Side chains at the interface of a minibinder and a BolA/IbaG family protein

We start with a helical minibinder of 89 residues that lays its first two helices against its target, a BolA/IbaG family iron-sulfur metabolism protein.

Here is the target: MTADELRQMIVDALPGARVEVSGDGDHFEAVVVSERFEGLPLVQRHQAVYAALGDAFSGALHALSLRTLTPAEAEG

And here is the starting design: SNMTKKERDEKALADLRNDVGDFIRLLAKRERKKGVKDKNEVAEKVAKEMEKFAEPVAKELAEKHGIDEKYALKAYKEIVKDKLDEVRQ

Computed backbone of the complex, before any changes:
Amino acid sequence: MTADELRQMIVDALPGARVEVSGDGDHFEAVVVSERFEGLPLVQRHQAVYAALGDAFSGALHALSLRTLTPAEAEG
Amino acid sequence: SNMTKKERDEKALADLRNDVGDFIRLLAKRERKKGVKDKNEVAEKVAKEMEKFAEPVAKELAEKHGIDEKYALKAYKEIVKDKLDEVRQ
């Protein structure tokens, strides 16, 4: 799996999200910016992204560094 | 409409417990799919992941709910420990 494939999977599952992914196939860093996170606690934001990824690629949990932000949080 | 601060705090912690429980179960399932068979090892790998949330969640509870940050940190760690004990069963 490539970083661009991971980015596209998140974008498809969270319409309207701005997504940046980097990584080497084993270790990924993702920043997800979405209005849908407004009002959601941090744990629920992360869970929503992991649920959106599903079981399509096992192993994403062991090497995924994830940040979940609202647009306002991303501007600051 | 007339919930006391105590009742609001208790609800926030109950919601956190449910959210943490759901997230821990998700992470444990993925560790088992990776081939980790020992329940204690699964729990330890999930524990490392959940530790990353301790300070951010405590700050979130303090900022959004007015819960004392040190108390929130302790509550989060106790919730995680309780839910990880379920994984070890």
């Amino acid at each position: 799996m490539t970083a661009d494939e991971l980015r596209q999977m998140i974008v498809d599952a969270l319409p309207g999200a701005r997504v940046e992914v980097s990584g080497d196939g084993d270790h990924f860093e993702a920043v997800v910016v979405s209005e849908r996170f407004e009002g959601l606690p941090l744990v629920q934001r992360h869970q929503a992204v992991y649920a959106a990824l599903g079981d399509a690629f096992s192993g994403a949990l062991h090497a995924l560094s994830l940040r979940t932000l609202t647009p306002a949080e991303a501007e600051g | 409409s007339n919930m006391t601060k105590k009742e609001r705090d208790e609800k926030a912690l109950a919601d956190l417990r449910n959210d943490v429980g759901d997230f821990i179960r998700l992470l444990a399932k993925r560790e088992r799919k990776k081939g980790v068979k020992d329940k204690n090892e699964v729990a330890e790998k999930v524990a490392k992941e959940m530790e990353k949330f301790a300070e951010p969640v405590a700050k979130e509870l303090a900022e959004k709910h007015g819960i004392d940050e040190k108390y929130a940190l302790k509550a989060y760690k106790e919730i995680v420990k309780d839910k990880l004990d379920e994984v070890r069963q």

Along the binder's first helix, Asp19 hydrogen-bonds to the target's Gln44, while Phe23, Leu26 and Leu27 gather around the target's Tyr50. Further on, Arg30, Lys33 and Lys34 make polar contacts. From the second helix, Phe53 and Glu60 meet the target around its Leu42. All the structures and outcomes here are computed rather than measured, with each mutation's effect inferred from how a structure prediction rates the interface. We compare each design with the baseline, meaning the best design so far.

We begin with V20A, in the first helix, and predicted binding is sharply reduced. The binder's Val20 only grazes the target's Val43, yet with alanine there the binder can no longer be placed reliably. So slight a contact hardly explains this, though valine may help support the binder's own fold.

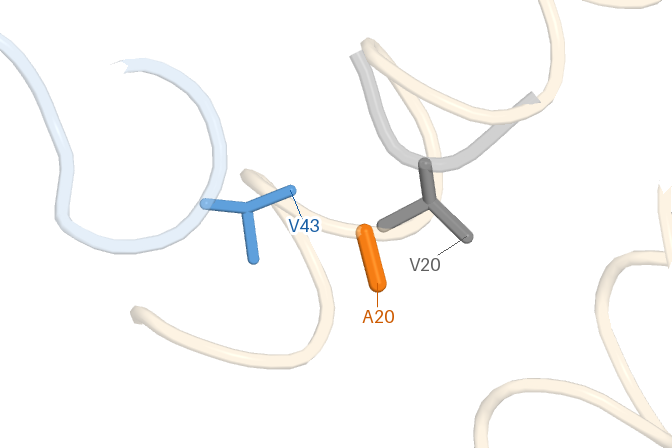
V20A beside the target's Val43, with the old side chain in gray, the new one in orange and the target in blue. In every panel, a dashed line is a polar contact in that particular model; a bond that most other predictions lack is treated as absent in the text.

F53L, in the second helix, makes a far better predicted binder. Phenylalanine lies against the target's Leu42 and His46, whereas leucine keeps only His46, and the binder's Arg30 gains contact with the target's Ser58. A smaller hydrophobic side chain may let the helices settle more comfortably on the target. This design becomes the baseline.

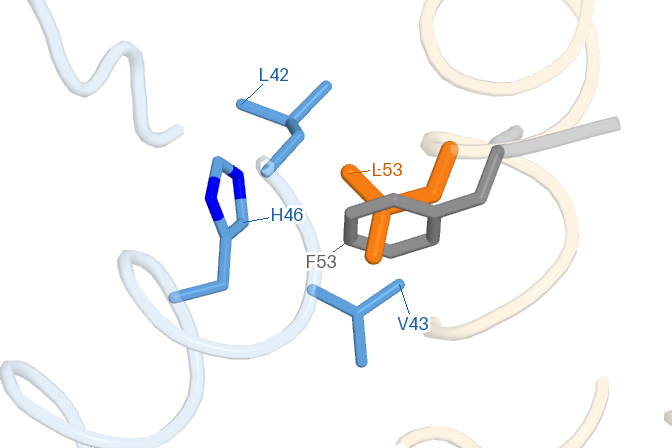
F53L with the target's Leu42, Val43 and His46.

Back on the first helix, R30M is expected to help. Arginine rests on the target's Tyr50 and Ser58, and methionine retains the tyrosine contact. A flexible, uncharged chain plausibly suits the aromatic surface, since it can cover the ring without taking a charge away from water. We carry R30M forward with F53L.

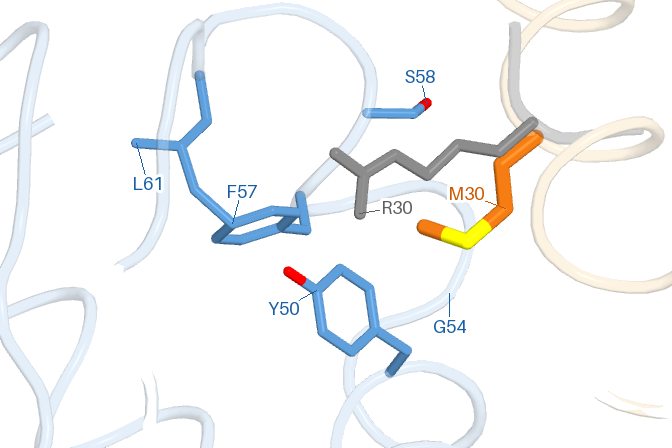
R30M among the target's Tyr50, Gly54, Phe57, Ser58 and Leu61.

With F23N, the modelled interaction gets much weaker. The binder's Phe23 spans Val43, His46, Gln47 and Tyr50 along a target helix. Asparagine reaches only Val43 and Gln47, and the binder's Glu49 also loses its hydrogen bond to the target's Tyr50. A short polar amide seems a poor substitute for a broad ring at the center of the interface.

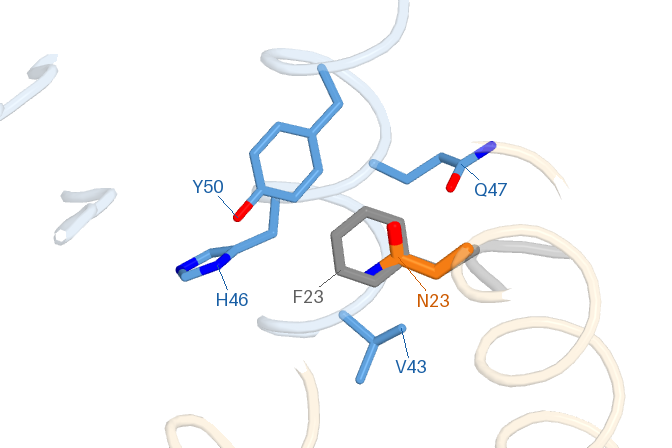
F23N facing the target's Val43, His46, Gln47 and Tyr50.

E49V, in the second helix, is predicted to stabilize the complex. Glutamate's hydrogen bond to the target's Tyr50 gives way to valine nestling against Tyr50, Leu61 and His62. The binder's Lys48 and Lys52 now engage that histidine too, and its Lys34 bonds to the backbone of the target's Gly59, although some contact with the target's Asp55 and Ser58 is lost. Compact nonpolar packing appears to be worth more here than the hydrogen bond. E49V joins the baseline.

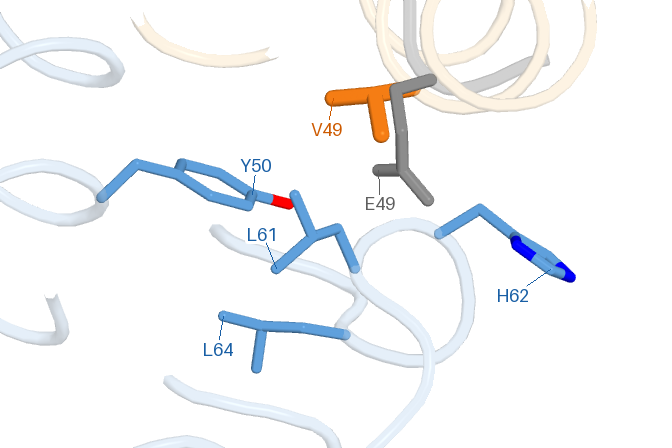
E49V near the target's Tyr50, Leu61, His62 and Leu64.

Next comes L26W, which is expected to hurt badly. Leucine, on the first helix, touches the target's Gln47, Tyr50 and Ala51, and tryptophan gives up Gln47. The effect spreads: the binder's Leu27 and Met30 both come off Tyr50, and Met30 also leaves the target's Leu61. The bulky indole probably keeps its neighbors from seating.

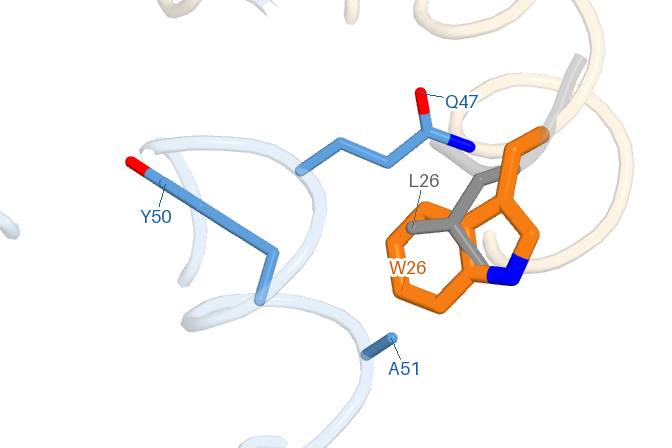
L26W alongside Gln47, Tyr50 and Ala51 of the target.

V57W, in the second helix, gives a poorer predicted binder. Valine only skims the target's Leu42 and Val43, while tryptophan presses on both and hydrogen-bonds to His46. However, the binder's Phe23 loses the target's Val43, and its Val49 loses Tyr50. The new contacts may come at the expense of more useful ones.

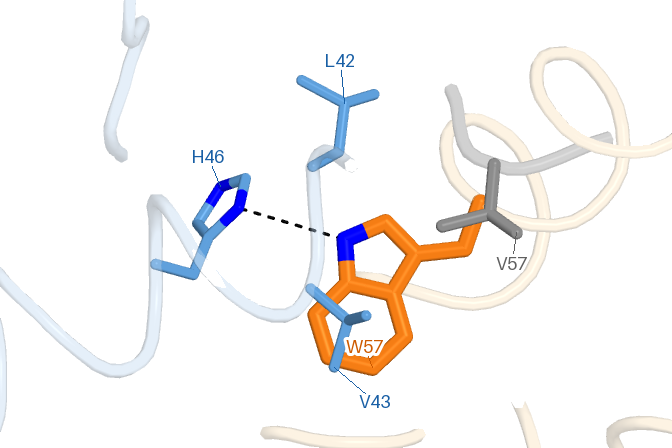
V57W with the target's Leu42, Val43 and His46.

M30K is predicted to destabilize the complex severely. In the current baseline, the binder's Met30 lies across the target's Tyr50, Gly54 and Leu61. Lysine finds no lasting partner, and the binder sits differently. Arginine could rest against the target from this position, so charge alone is an incomplete explanation. Perhaps lysine's concentrated charge is harder to accommodate by the ring than arginine's flat, diffuse one.

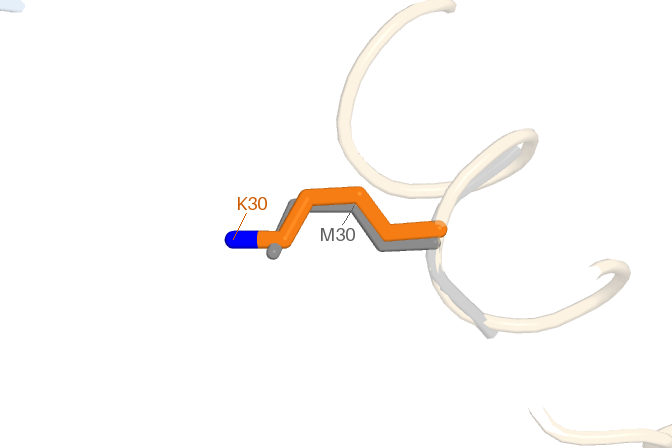
M30K, with the old binder laid onto the new pose and no target residue near enough to draw.

With D22L, predicted binding is essentially unchanged. Either side chain at this first-helix position only brushes the target's Gln47, and the contacts gained elsewhere bring no clear benefit. A hydrophobic group presumably offers little with so little surface in reach. The baseline keeps Asp22.

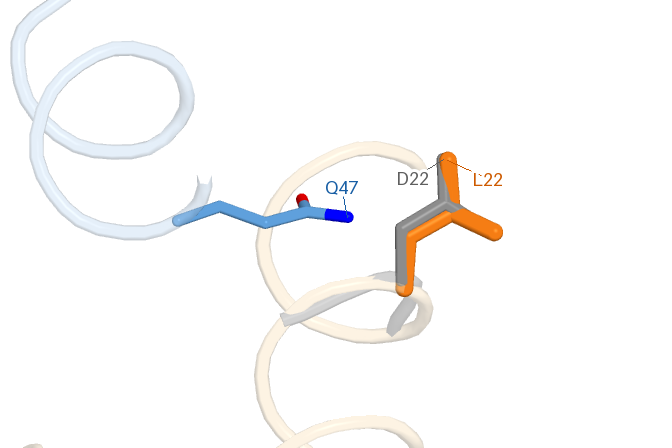
D22L next to the target's Gln47.

The modelled interaction weakens with K48N. Lysine reaches from the second helix to lie against the target's His62, and the shorter asparagine holds no contact. The binder's Val49 also loses His62, and its Lys52 loses a hydrogen bond to the target's Ser65. Lysine's long hydrocarbon stem may help hold this edge of the interface together.

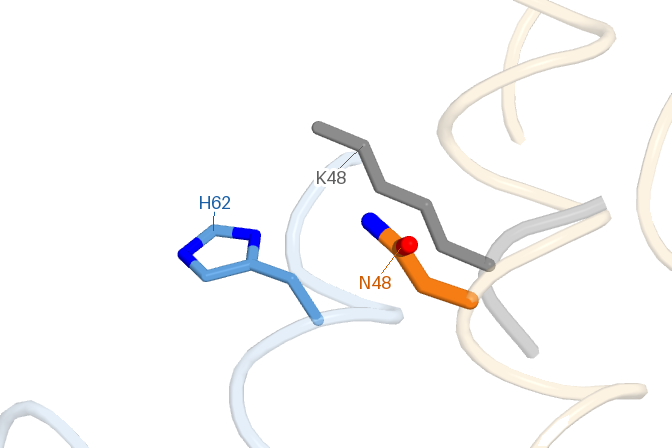
K48N and the target's His62.

E31N, on the first helix, is expected to hurt. Glutamate leans on the target's Leu61, which asparagine scarcely reaches, and the bond from the binder's Lys52 to the target's Ser65 disappears. Length may be what matters, since even a charged side chain has methylene groups that can cover a leucine.

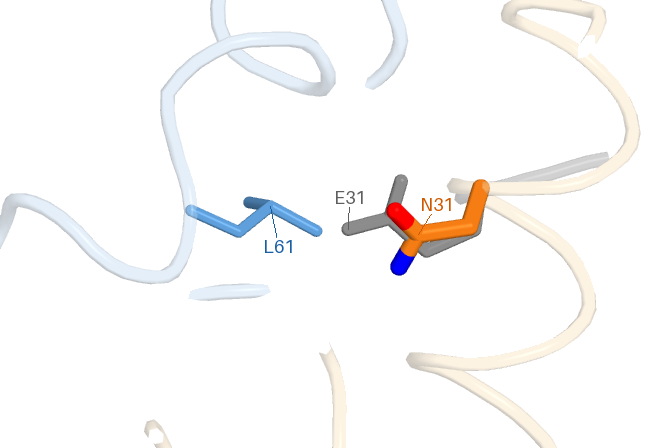
E31N beside Leu61 of the target.

Now take F23W, for which predicted binding is reduced. Tryptophan meets the same target residues as phenylalanine, namely Val43, His46, Gln47 and Tyr50, so the contacts do not explain the decline. Taken with the asparagine design, this suggests that the site favors the size and shape of a phenyl ring.

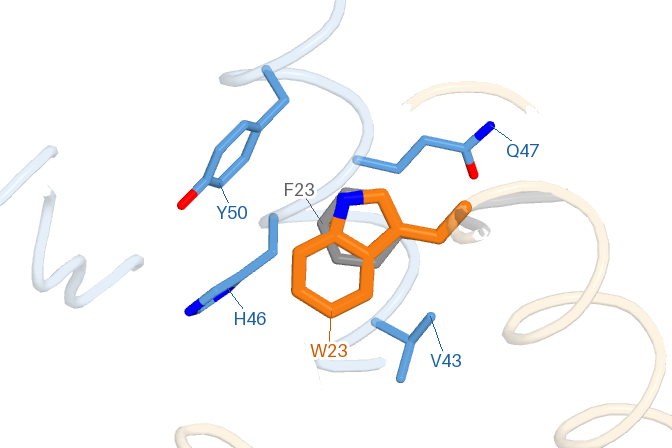
F23W against the target's Val43, His46, Gln47 and Tyr50.

V49R is predicted to destabilize the complex. Arginine keeps the target's Tyr50 and His62, but trades packing against Leu61 for a hydrogen bond to its backbone. Meanwhile the binder's Glu31, Lys48 and Lys52 lose contacts with that part of the target. Glutamate and arginine each form a hydrogen bond from this position and each trails valine, which points to a preference for something small and nonpolar.

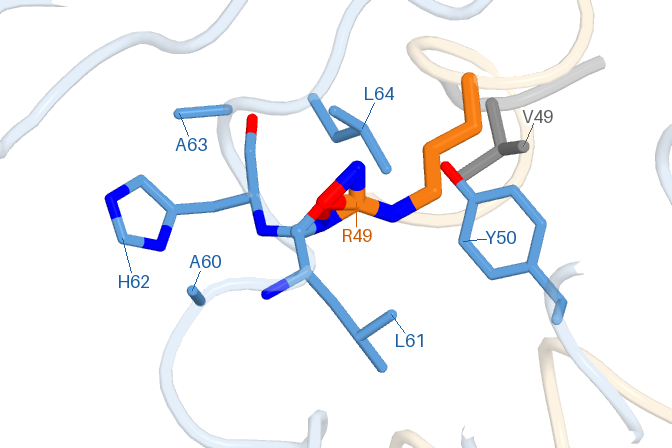
V49R with the target's Tyr50 and the stretch from Ala60 to Leu64.

K33D, on the first helix, leaves the modelled interaction about as strong as before. A salt bridge to the target's Asp55 is replaced by neighboring negative charges, which would ordinarily be unfavorable. The contacts do not account for this tolerance, although water may screen the pair. The baseline retains Lys33.

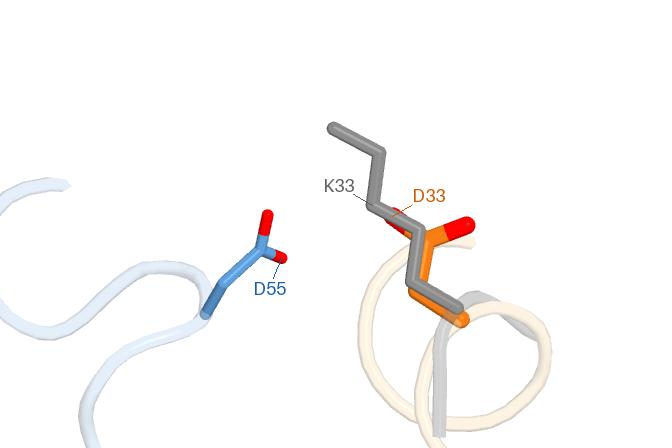
K33D opposite the target's Asp55.

The design with K52I is a poorer predicted binder. From the second helix, lysine lies along the target's His62 and hydrogen-bonds to its backbone and to Ser65. Isoleucine makes no persistent contact with the target. It has neither the reach nor the amino group, which likely explains the loss.

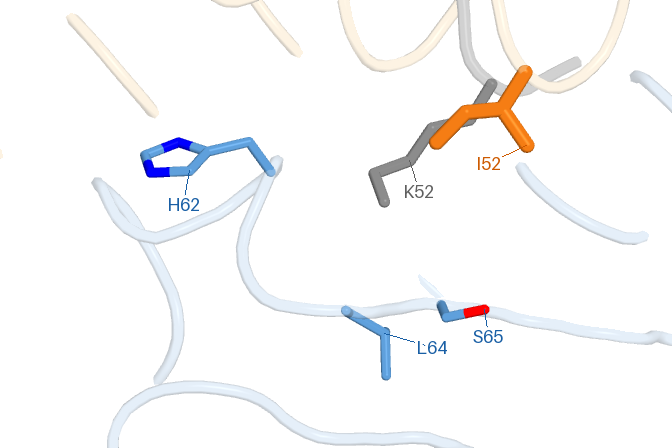
K52I near the target's His62, Leu64 and Ser65.

K83H, in the third helix, is expected to make little difference. Neither lysine nor histidine stays in touch with the target, which fits a position outside the interface. The binder's Val20 moves against the target's Val43 without evident benefit, and we keep Lys83.

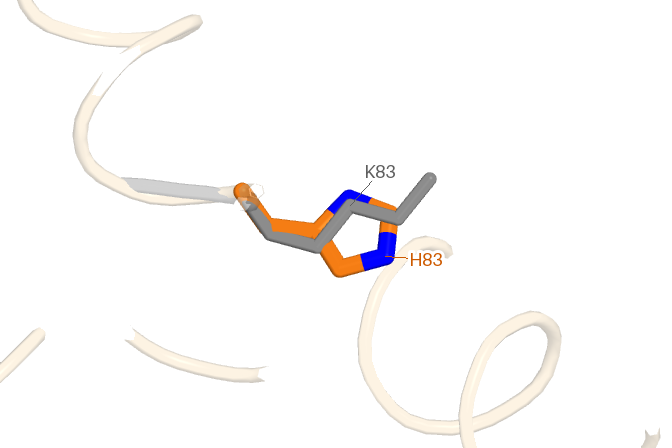
K83H, with no target residue close enough to be shown.

With L27F, predicted binding falls steeply. Leucine, on the first helix, contacts the target's Tyr50, and phenylalanine adds Leu61. But the binder's Met30 loses Tyr50, its Val49 loses Leu61, and its Lys34 no longer bonds to the target's Gly59. The larger ring seems to crowd a cluster that already fits together.

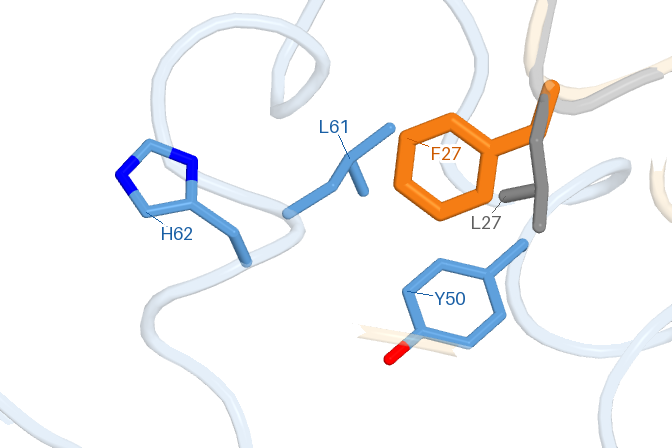
L27F among the target's Tyr50, Leu61 and His62.

The best design overall therefore carries F53L/R30M/E49V, and it is a far better predicted binder than the starting design.

Here is its sequence: SNMTKKERDEKALADLRNDVGDFIRLLAKMERKKGVKDKNEVAEKVAKVMEKLAEPVAKELAEKHGIDEKYALKAYKEIVKDKLDEVRQ

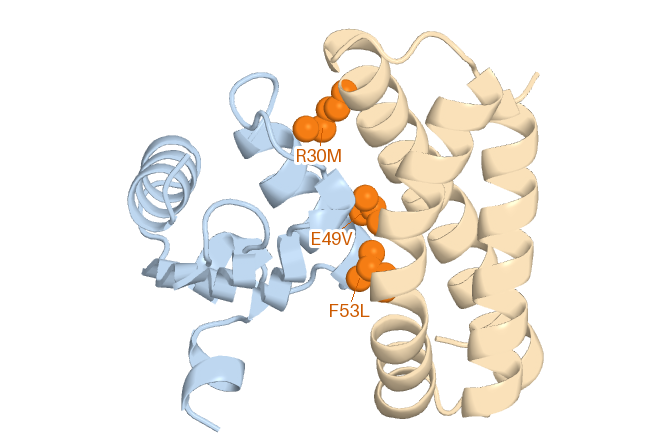
The whole final complex, with the target in pale blue, the binder in pale orange and the side chains of F53L/R30M/E49V as orange spheres.

So what does this target want from a binder? The predictions favor a closely fitted nonpolar surface over the target's Val43, His46, Tyr50 and Leu61. On the binder's first helix, that means a phenyl ring at 23, leucines at 26 and 27, and a flexible, uncharged methionine at 30. On the second, it means modest aliphatic side chains, valine at 49 and leucine at 53.

Around that center, the predictions favor long polar side chains: the binder's Lys48 and Lys52 at the target's His62, with Lys52 also reaching Ser65, and the binder's Glu31 at the target's Leu61. The binder's Asp19 and Glu60 supply hydrogen bonds at the other end, though no design tests them. Its positions 22, 33 and 83 tolerate the mutations tried.

The changes to the binder that the predictions disfavor are shrinking Val20, shortening those long polar side chains, putting a charge at 30 or 49, and placing a small polar group at 23. They also disfavor larger aromatic side chains at 23, 26, 27 and 57, even where the new ring touches more of the target. In these models, a side chain does best when it fills its own place and leaves its neighbors' contacts intact.